Fitting a minibinder to a secreted protein from Actinoplanes

How do you cover a hydrophobic patch when polar and charged groups crowd around it? That is the problem posed by this site on a secreted protein/lipoprotein from Actinoplanes, where valine, leucine and isoleucine share a largely helical surface with lysines, arginines and histidines. Burying the oily groups is usually favorable, but a polar group that loses its water needs a new partner.

Our starting point is a 66-residue minibinder. All structures here are models, and every effect on binding is a prediction, not a measurement.

Target sequence: MNGMRAVDALRPATVAAAVILTAAACTKAPATPPPAPPSPSSAAPSTDPAAAVATTEILDRYRSFRQAYDAAGLTADYKSKDVTRYLVDPAKQEVVRFLLNTHIHGAVYKGEAQSTLTLAKLDLKAKTATVSECYDATNYRLVFTKTSSPVPVPSGPRRAIIETQAKDFGGNKGWLFTKSETFRDRSC

Starting binder: MTFEEMKKELFEKMGDLPDYFKEVFKEVFEEAYEKMSDEEFEKYYKELKEDIDDIEELYKELKKDD

A model of the two together, with the target as the first chain:
Amino acid sequence: MNGMRAVDALRPATVAAAVILTAAACTKAPATPPPAPPSPSSAAPSTDPAAAVATTEILDRYRSFRQAYDAAGLTADYKSKDVTRYLVDPAKQEVVRFLLNTHIHGAVYKGEAQSTLTLAKLDLKAKTATVSECYDATNYRLVFTKTSSPVPVPSGPRRAIIETQAKDFGGNKGWLFTKSETFRDRSC
Amino acid sequence: MTFEEMKKELFEKMGDLPDYFKEVFKEVFEEAYEKMSDEEFEKYYKELKEDIDDIEELYKELKKDD
């Protein structure tokens, strides 16, 4: 019985790409934050019934996705249909690739992450939205399946802002998530 | 089977998969060959080919839903 002996031979550098939490970096830095055009909290889409319905659908679907994705990480199940249920490419390919990469390196996650969601942007005419997630992976960490030893990962904050784009595809599809970007340099 | 023959078999088996899947398989194949015993590598390579089959089937099903 040679369980996951391959784990020792395979370096975690690619599994450390588990840092799906690493953003494709958007960098540049103006000195002062301008005053936002009305604070996001003062934009009140909640008075529009259509906006309220869309917000509920988007956030409920994102929670379902996050729950399925983090659960799939516990077994590195890249075949889980629950993970991709509300995704389209490129987001769909990215999560499958991530779980596959975890699996072939003989690693799984242990523990549980915490997630706090905000609908940062909703445009019903354009049928687009942005979910802002504060994702805290402090207690959701990679281990080698064979030894249960921690996988070495780049040091850095275990909290990140993840912004996920959504589109309303209409019909029986509804709102689906299209792509995500991770920002480790924003506080949450 | 030589390393080069296995590498060629692996590349042909990946077929039309997107490059970002191919890159994952290529990297681990080479690392595993360098680090594993012959027995461990043969078992790992067989499992890796099964994962390629599974990804191809999964991706075909996912494309159908689009």

Each trial makes replacements in the baseline, the best binder so far, and is judged against it.

Trial 1. D51→N + E61→K sharply decreases predicted affinity. In the baseline, D51 on binder helix 3 hydrogen-bonds to target Y78 and H103, while E61 only grazes target K81. The variant cannot be placed reliably, so its contacts are unknown. Asparagine may be a poorer partner than charged aspartate here, though the two replacements cannot be separated.

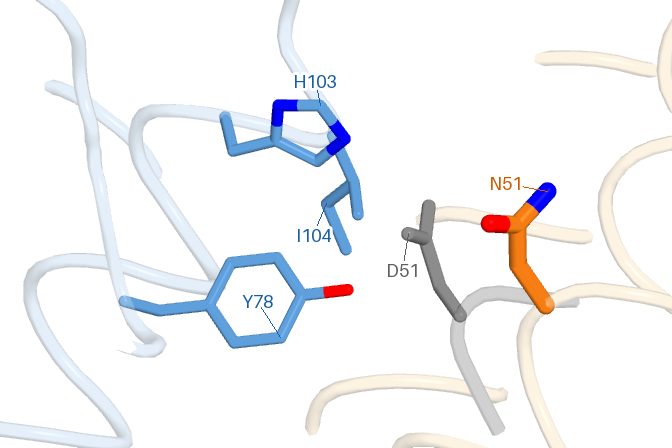
D51→N near target Y78, H103 and I104, with the variant overlaid on the baseline pose (old side chain gray, new orange, target residues blue). These views use one predicted model apiece and draw its polar contacts as dashes; a bond that most other predictions lack is treated as absent in the text.

Trial 2. K35→W + L58→V leaves computed binding about the same, and the baseline stays. K35 lies against target A9, near the like-charged R11, whereas tryptophan finds no lasting partner. L58 spans target Y78, K79 and K81, but the shorter valine reaches only K79, and binder Y59 loses its hold on target Q93. Relief of repulsion might offset the lost packing.

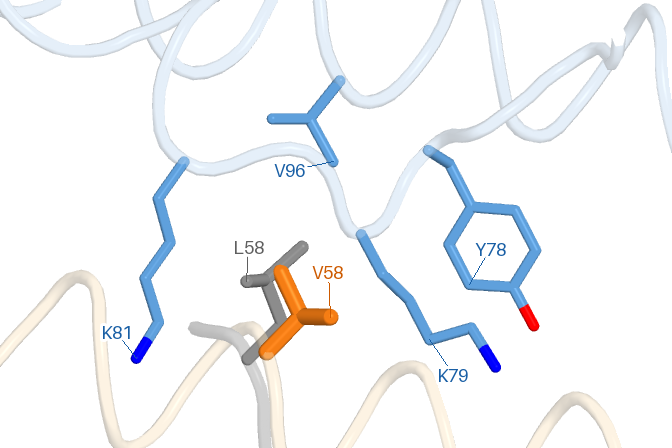
L58→V beside target Y78, K79, K81 and V96.

Trial 3. Y44→M + L58→S is predicted to destabilize the complex severely. Methionine lacks the hydroxyl with which Y44 bonds to the backbone of target I104, and serine lacks the hydrocarbon that L58 lays against target Y78, K79 and K81. Either loss could matter, but the variant has no dependable bound structure to inspect.

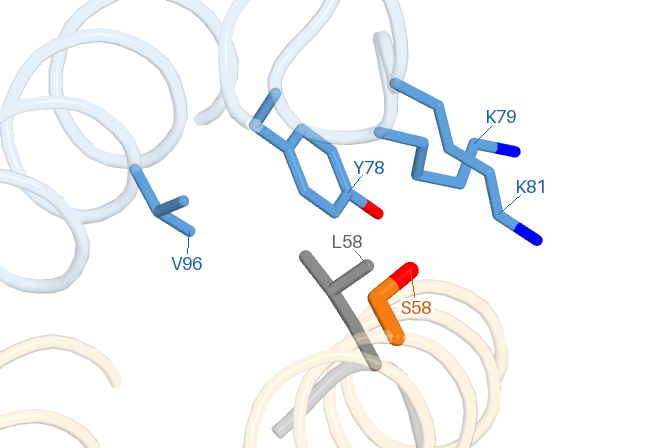
L58→S with target Y78, K79, K81 and V96.

Trial 4. With V24→W + L58→W, computed binding goes down steeply. W24 adds target L100 to valine's contacts with R97, N101 and I104, and W58 trades target K81 for V96. The binder shifts, pulling its F21 off target V96 and loosening its Y20, although its D65 gains a salt bridge to target K81. The pair of rings is probably too bulky for the original fit.

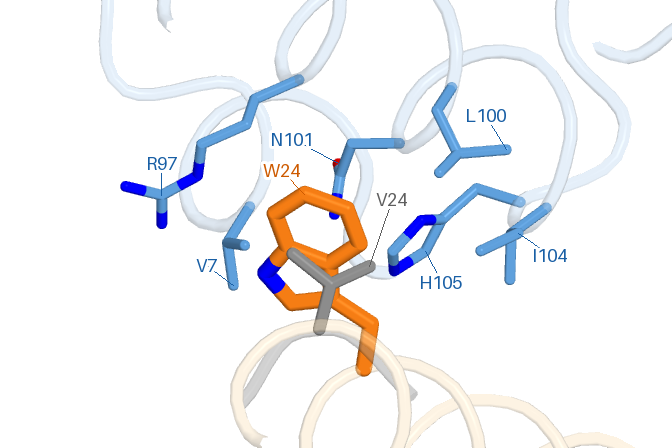
V24→W among target R97, L100, N101, I104 and H105.

Trial 5. Y20→I + D66→Q increases predicted affinity, and both replacements enter the baseline. Isoleucine gives up Y20's hydrogen bonds to target Q93 and R97 but nestles against Q93, E94 and R97, while binder F21 and V24 gain packing. Q66 loses a salt bridge to target K92, but meets V88 and removes a negative charge beside target D89. Closer packing, less repulsion or both may explain the gain.

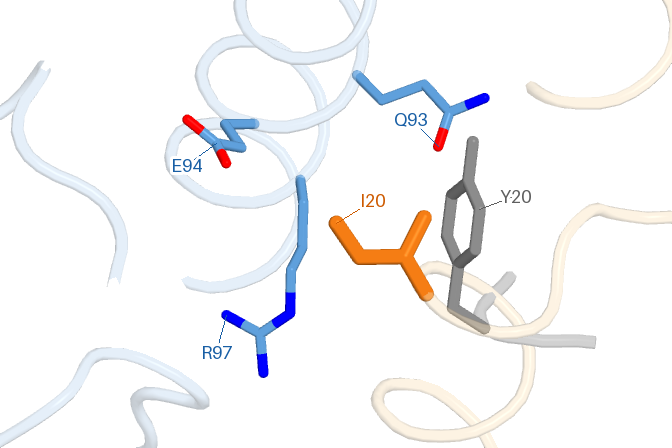
Y20→I beside target Q93, E94 and R97.

Trial 6. V28→I + L48→W is expected to hurt binding. I28 meets the same target residues as valine, I104 and H105. W48 only brushes I104, where leucine rests against it, and binder Y44 loses its bond to that residue's backbone. The added bulk seems to disturb the fit around I104.

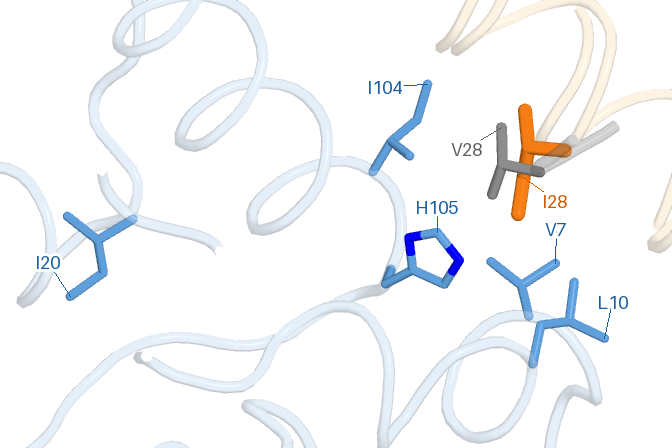
V28→I near target V7, L10, I104 and H105.

Trial 7. Predicted affinity decreases with I20→S + K35→T. Serine hydrogen-bonds to target R97 but gives up isoleucine's contact with Q93 and E94, and binder V24 slips off target L100. Threonine merely skims target A9 and L10, where K35 has no stable partner in this baseline. Lost packing around position 20 is the likelier cause.

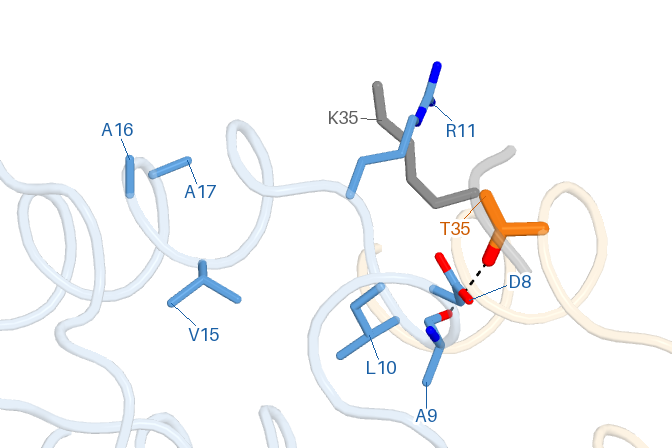
K35→T alongside target D8, A9, L10 and R11.

Trial 8. E27→R + L48→F is predicted to be very harmful. E27 has no persistent contact, while arginine hydrogen-bonds to target N101 and brings its positive charge close to target R97. Phenylalanine touches target I104 just as leucine does. Repulsion is a plausible explanation, though crowding by the ring may contribute.

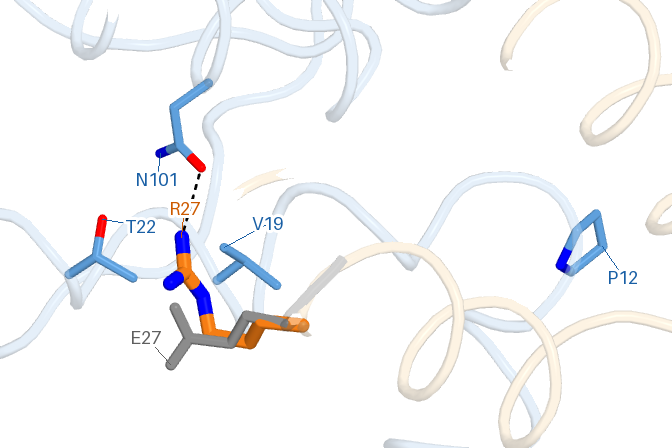
E27→R with target P12, V19, T22 and N101.

Trial 9. Computed binding goes down with I20→H + D54→E. Histidine recovers the hydrogen bonds that tyrosine made to target Q93 and R97, but loses isoleucine's contact with E94. E54 keeps the salt bridge to target K79 and hydrogen-bonds to Y78, yet no longer lies snugly against either. At both positions, new hydrogen bonds may fail to repay lost packing.

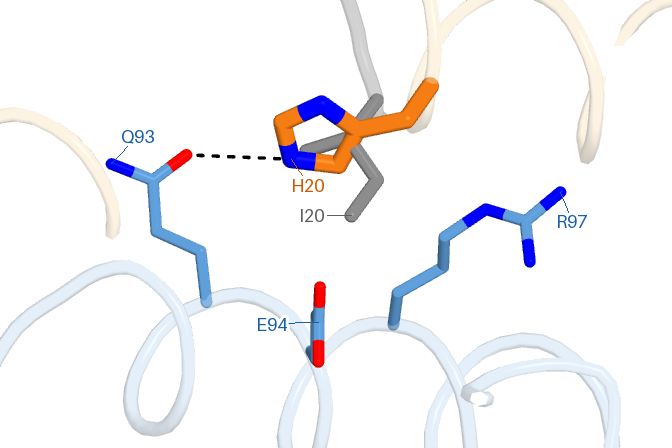
I20→H beside target Q93, E94 and R97.

Trial 10. Y44→F + I55→M is predicted to stabilize the complex, and this variant becomes the baseline. Methionine keeps isoleucine's contact with target Y78 and reaches V96 instead of L100, so its flexible, unbranched chain may suit this hydrophobic spot better. F44 loses the hydrogen bond to the backbone of target I104 and only grazes V7 and I104. That bond appears dispensable in this combination.

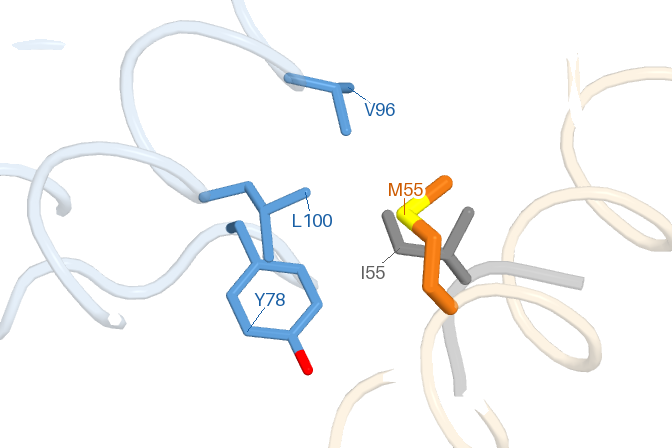
I55→M among target Y78, V96 and L100.

Trial 11. M55→I + E61→Y decreases predicted affinity. Isoleucine switches back from target V96 to L100, and Y61 settles against target K81, which glutamate hardly reaches. Other contacts rearrange, with binder V24 losing target I104 and binder F25 gaining it. The result fits a preference for methionine at 55, although Y61 prevents a clean test.

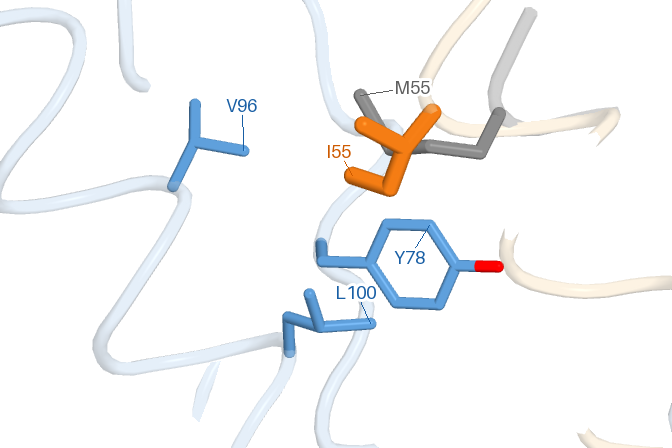
M55→I among target Y78, V96 and L100.

Trial 12. I20→E + M55→F is expected to hurt binding badly. Glutamate stays against target R97 without forming a salt bridge, and loses isoleucine's packing with Q93 and E94. Phenylalanine adds target L100 to methionine's Y78 and V96. An acid near target E94 may be costly, or the rigid ring may fit poorly despite its wider reach.

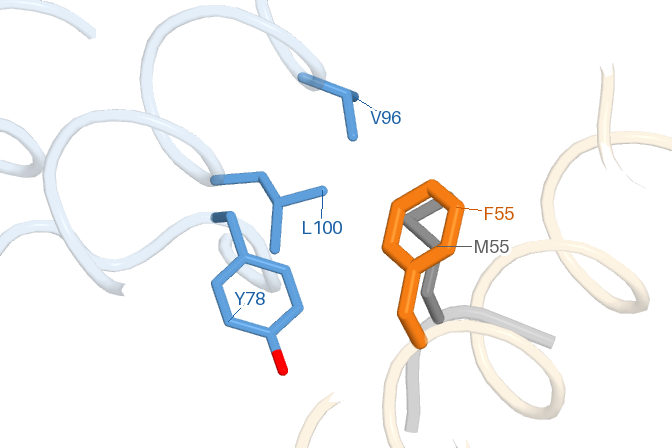
M55→F with target Y78, V96 and L100.

Trial 13. S37→K + E40→L sends computed binding far down. Both original residues lightly touch target R5, and E40 also brushes N2. Neither new side chain holds a target contact, and such small changes do not explain so large a loss. Making the binder more positive near R5 is one possible cause.

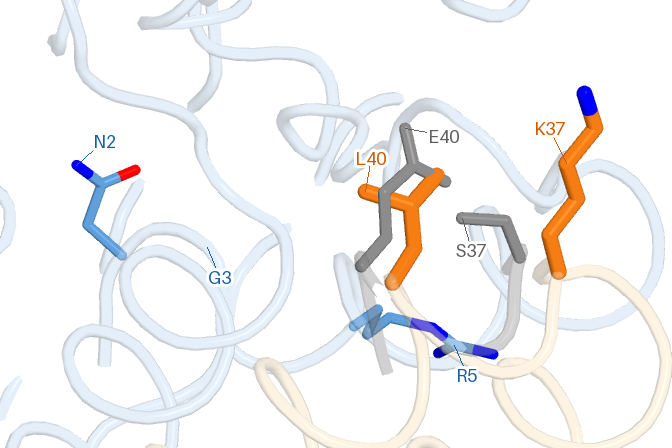
S37→K + E40→L near target N2, G3 and R5.

Trial 14. V24→Q + E61→K is predicted to destabilize the complex. Glutamine hydrogen-bonds to target N101 and the backbone of R97, but loses valine's contact with I104. K61 puts a positive charge near target K81, in place of a negative one. Both the repulsion and the burial of a polar amide could carry a cost.

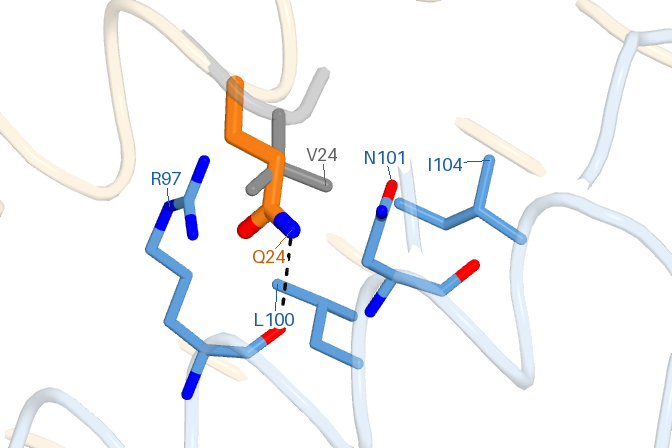
V24→Q among target R97, L100, N101 and I104.

Trial 15. E27→N + K35→I is predicted to be harmless but no real help, so the baseline stands. Neither residue at 27 engages the target steadily. I35 exchanges a backbone hydrogen bond with target R5 for packing against A9 and L10, apparently an even trade.

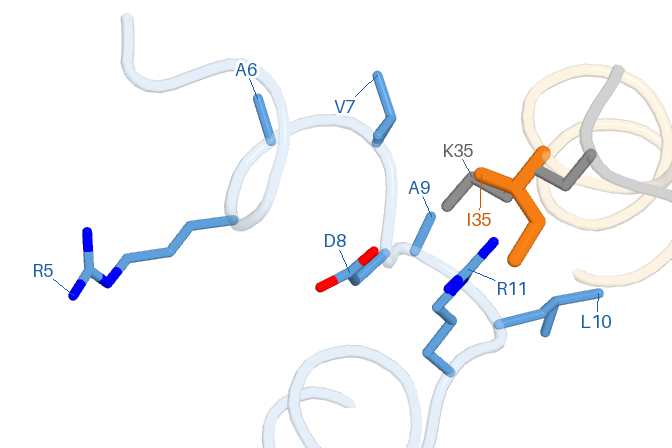
K35→I alongside target residues R5 through R11.

The best design overall comes from trial 10 and carries Y20→I + Y44→F + I55→M + D66→Q. Its predicted binding is far better than that of the starting binder, and its interface is modeled with confidence.

Final binder: MTFEEMKKELFEKMGDLPDIFKEVFKEVFEEAYEKMSDEEFEKFYKELKEDIDDMEELYKELKKDQ

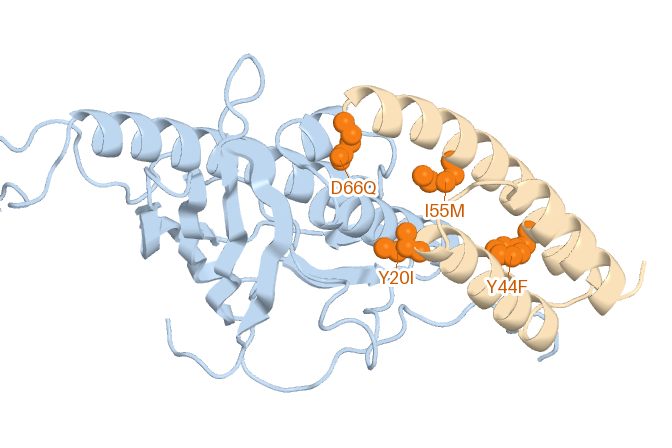
The final complex, with the target pale blue, the binder pale orange and the side chains that differ from the start as orange spheres.

So what does this target want? Because the replacements come in pairs, preferences at single positions are inferences. The predictions favor a hydrophobic face on binder helix 2, where F21, V24, F25 and V28 cover target V96, L100 and I104. Beside them, position 20 does best as isoleucine, lying along target Q93, E94 and R97. On helix 3, they favor a flexible methionine at 55 against target Y78 and V96, and a modest aliphatic residue at 58, with L62 resting on target T84 and K92.

Around that core, the favored design keeps binder D51 hydrogen-bonded to target Y78 and H103, pairs binder D54 with target K79, and places a neutral Q66 near target D89. Position 35 tolerates quite different side chains. The predictions argue against large aromatic rings at binder positions 24, 48, 55 and 58, against added positive charge near target R5, K81 or R97, and against giving up snug packing at 20 or 24 for extra hydrogen bonds.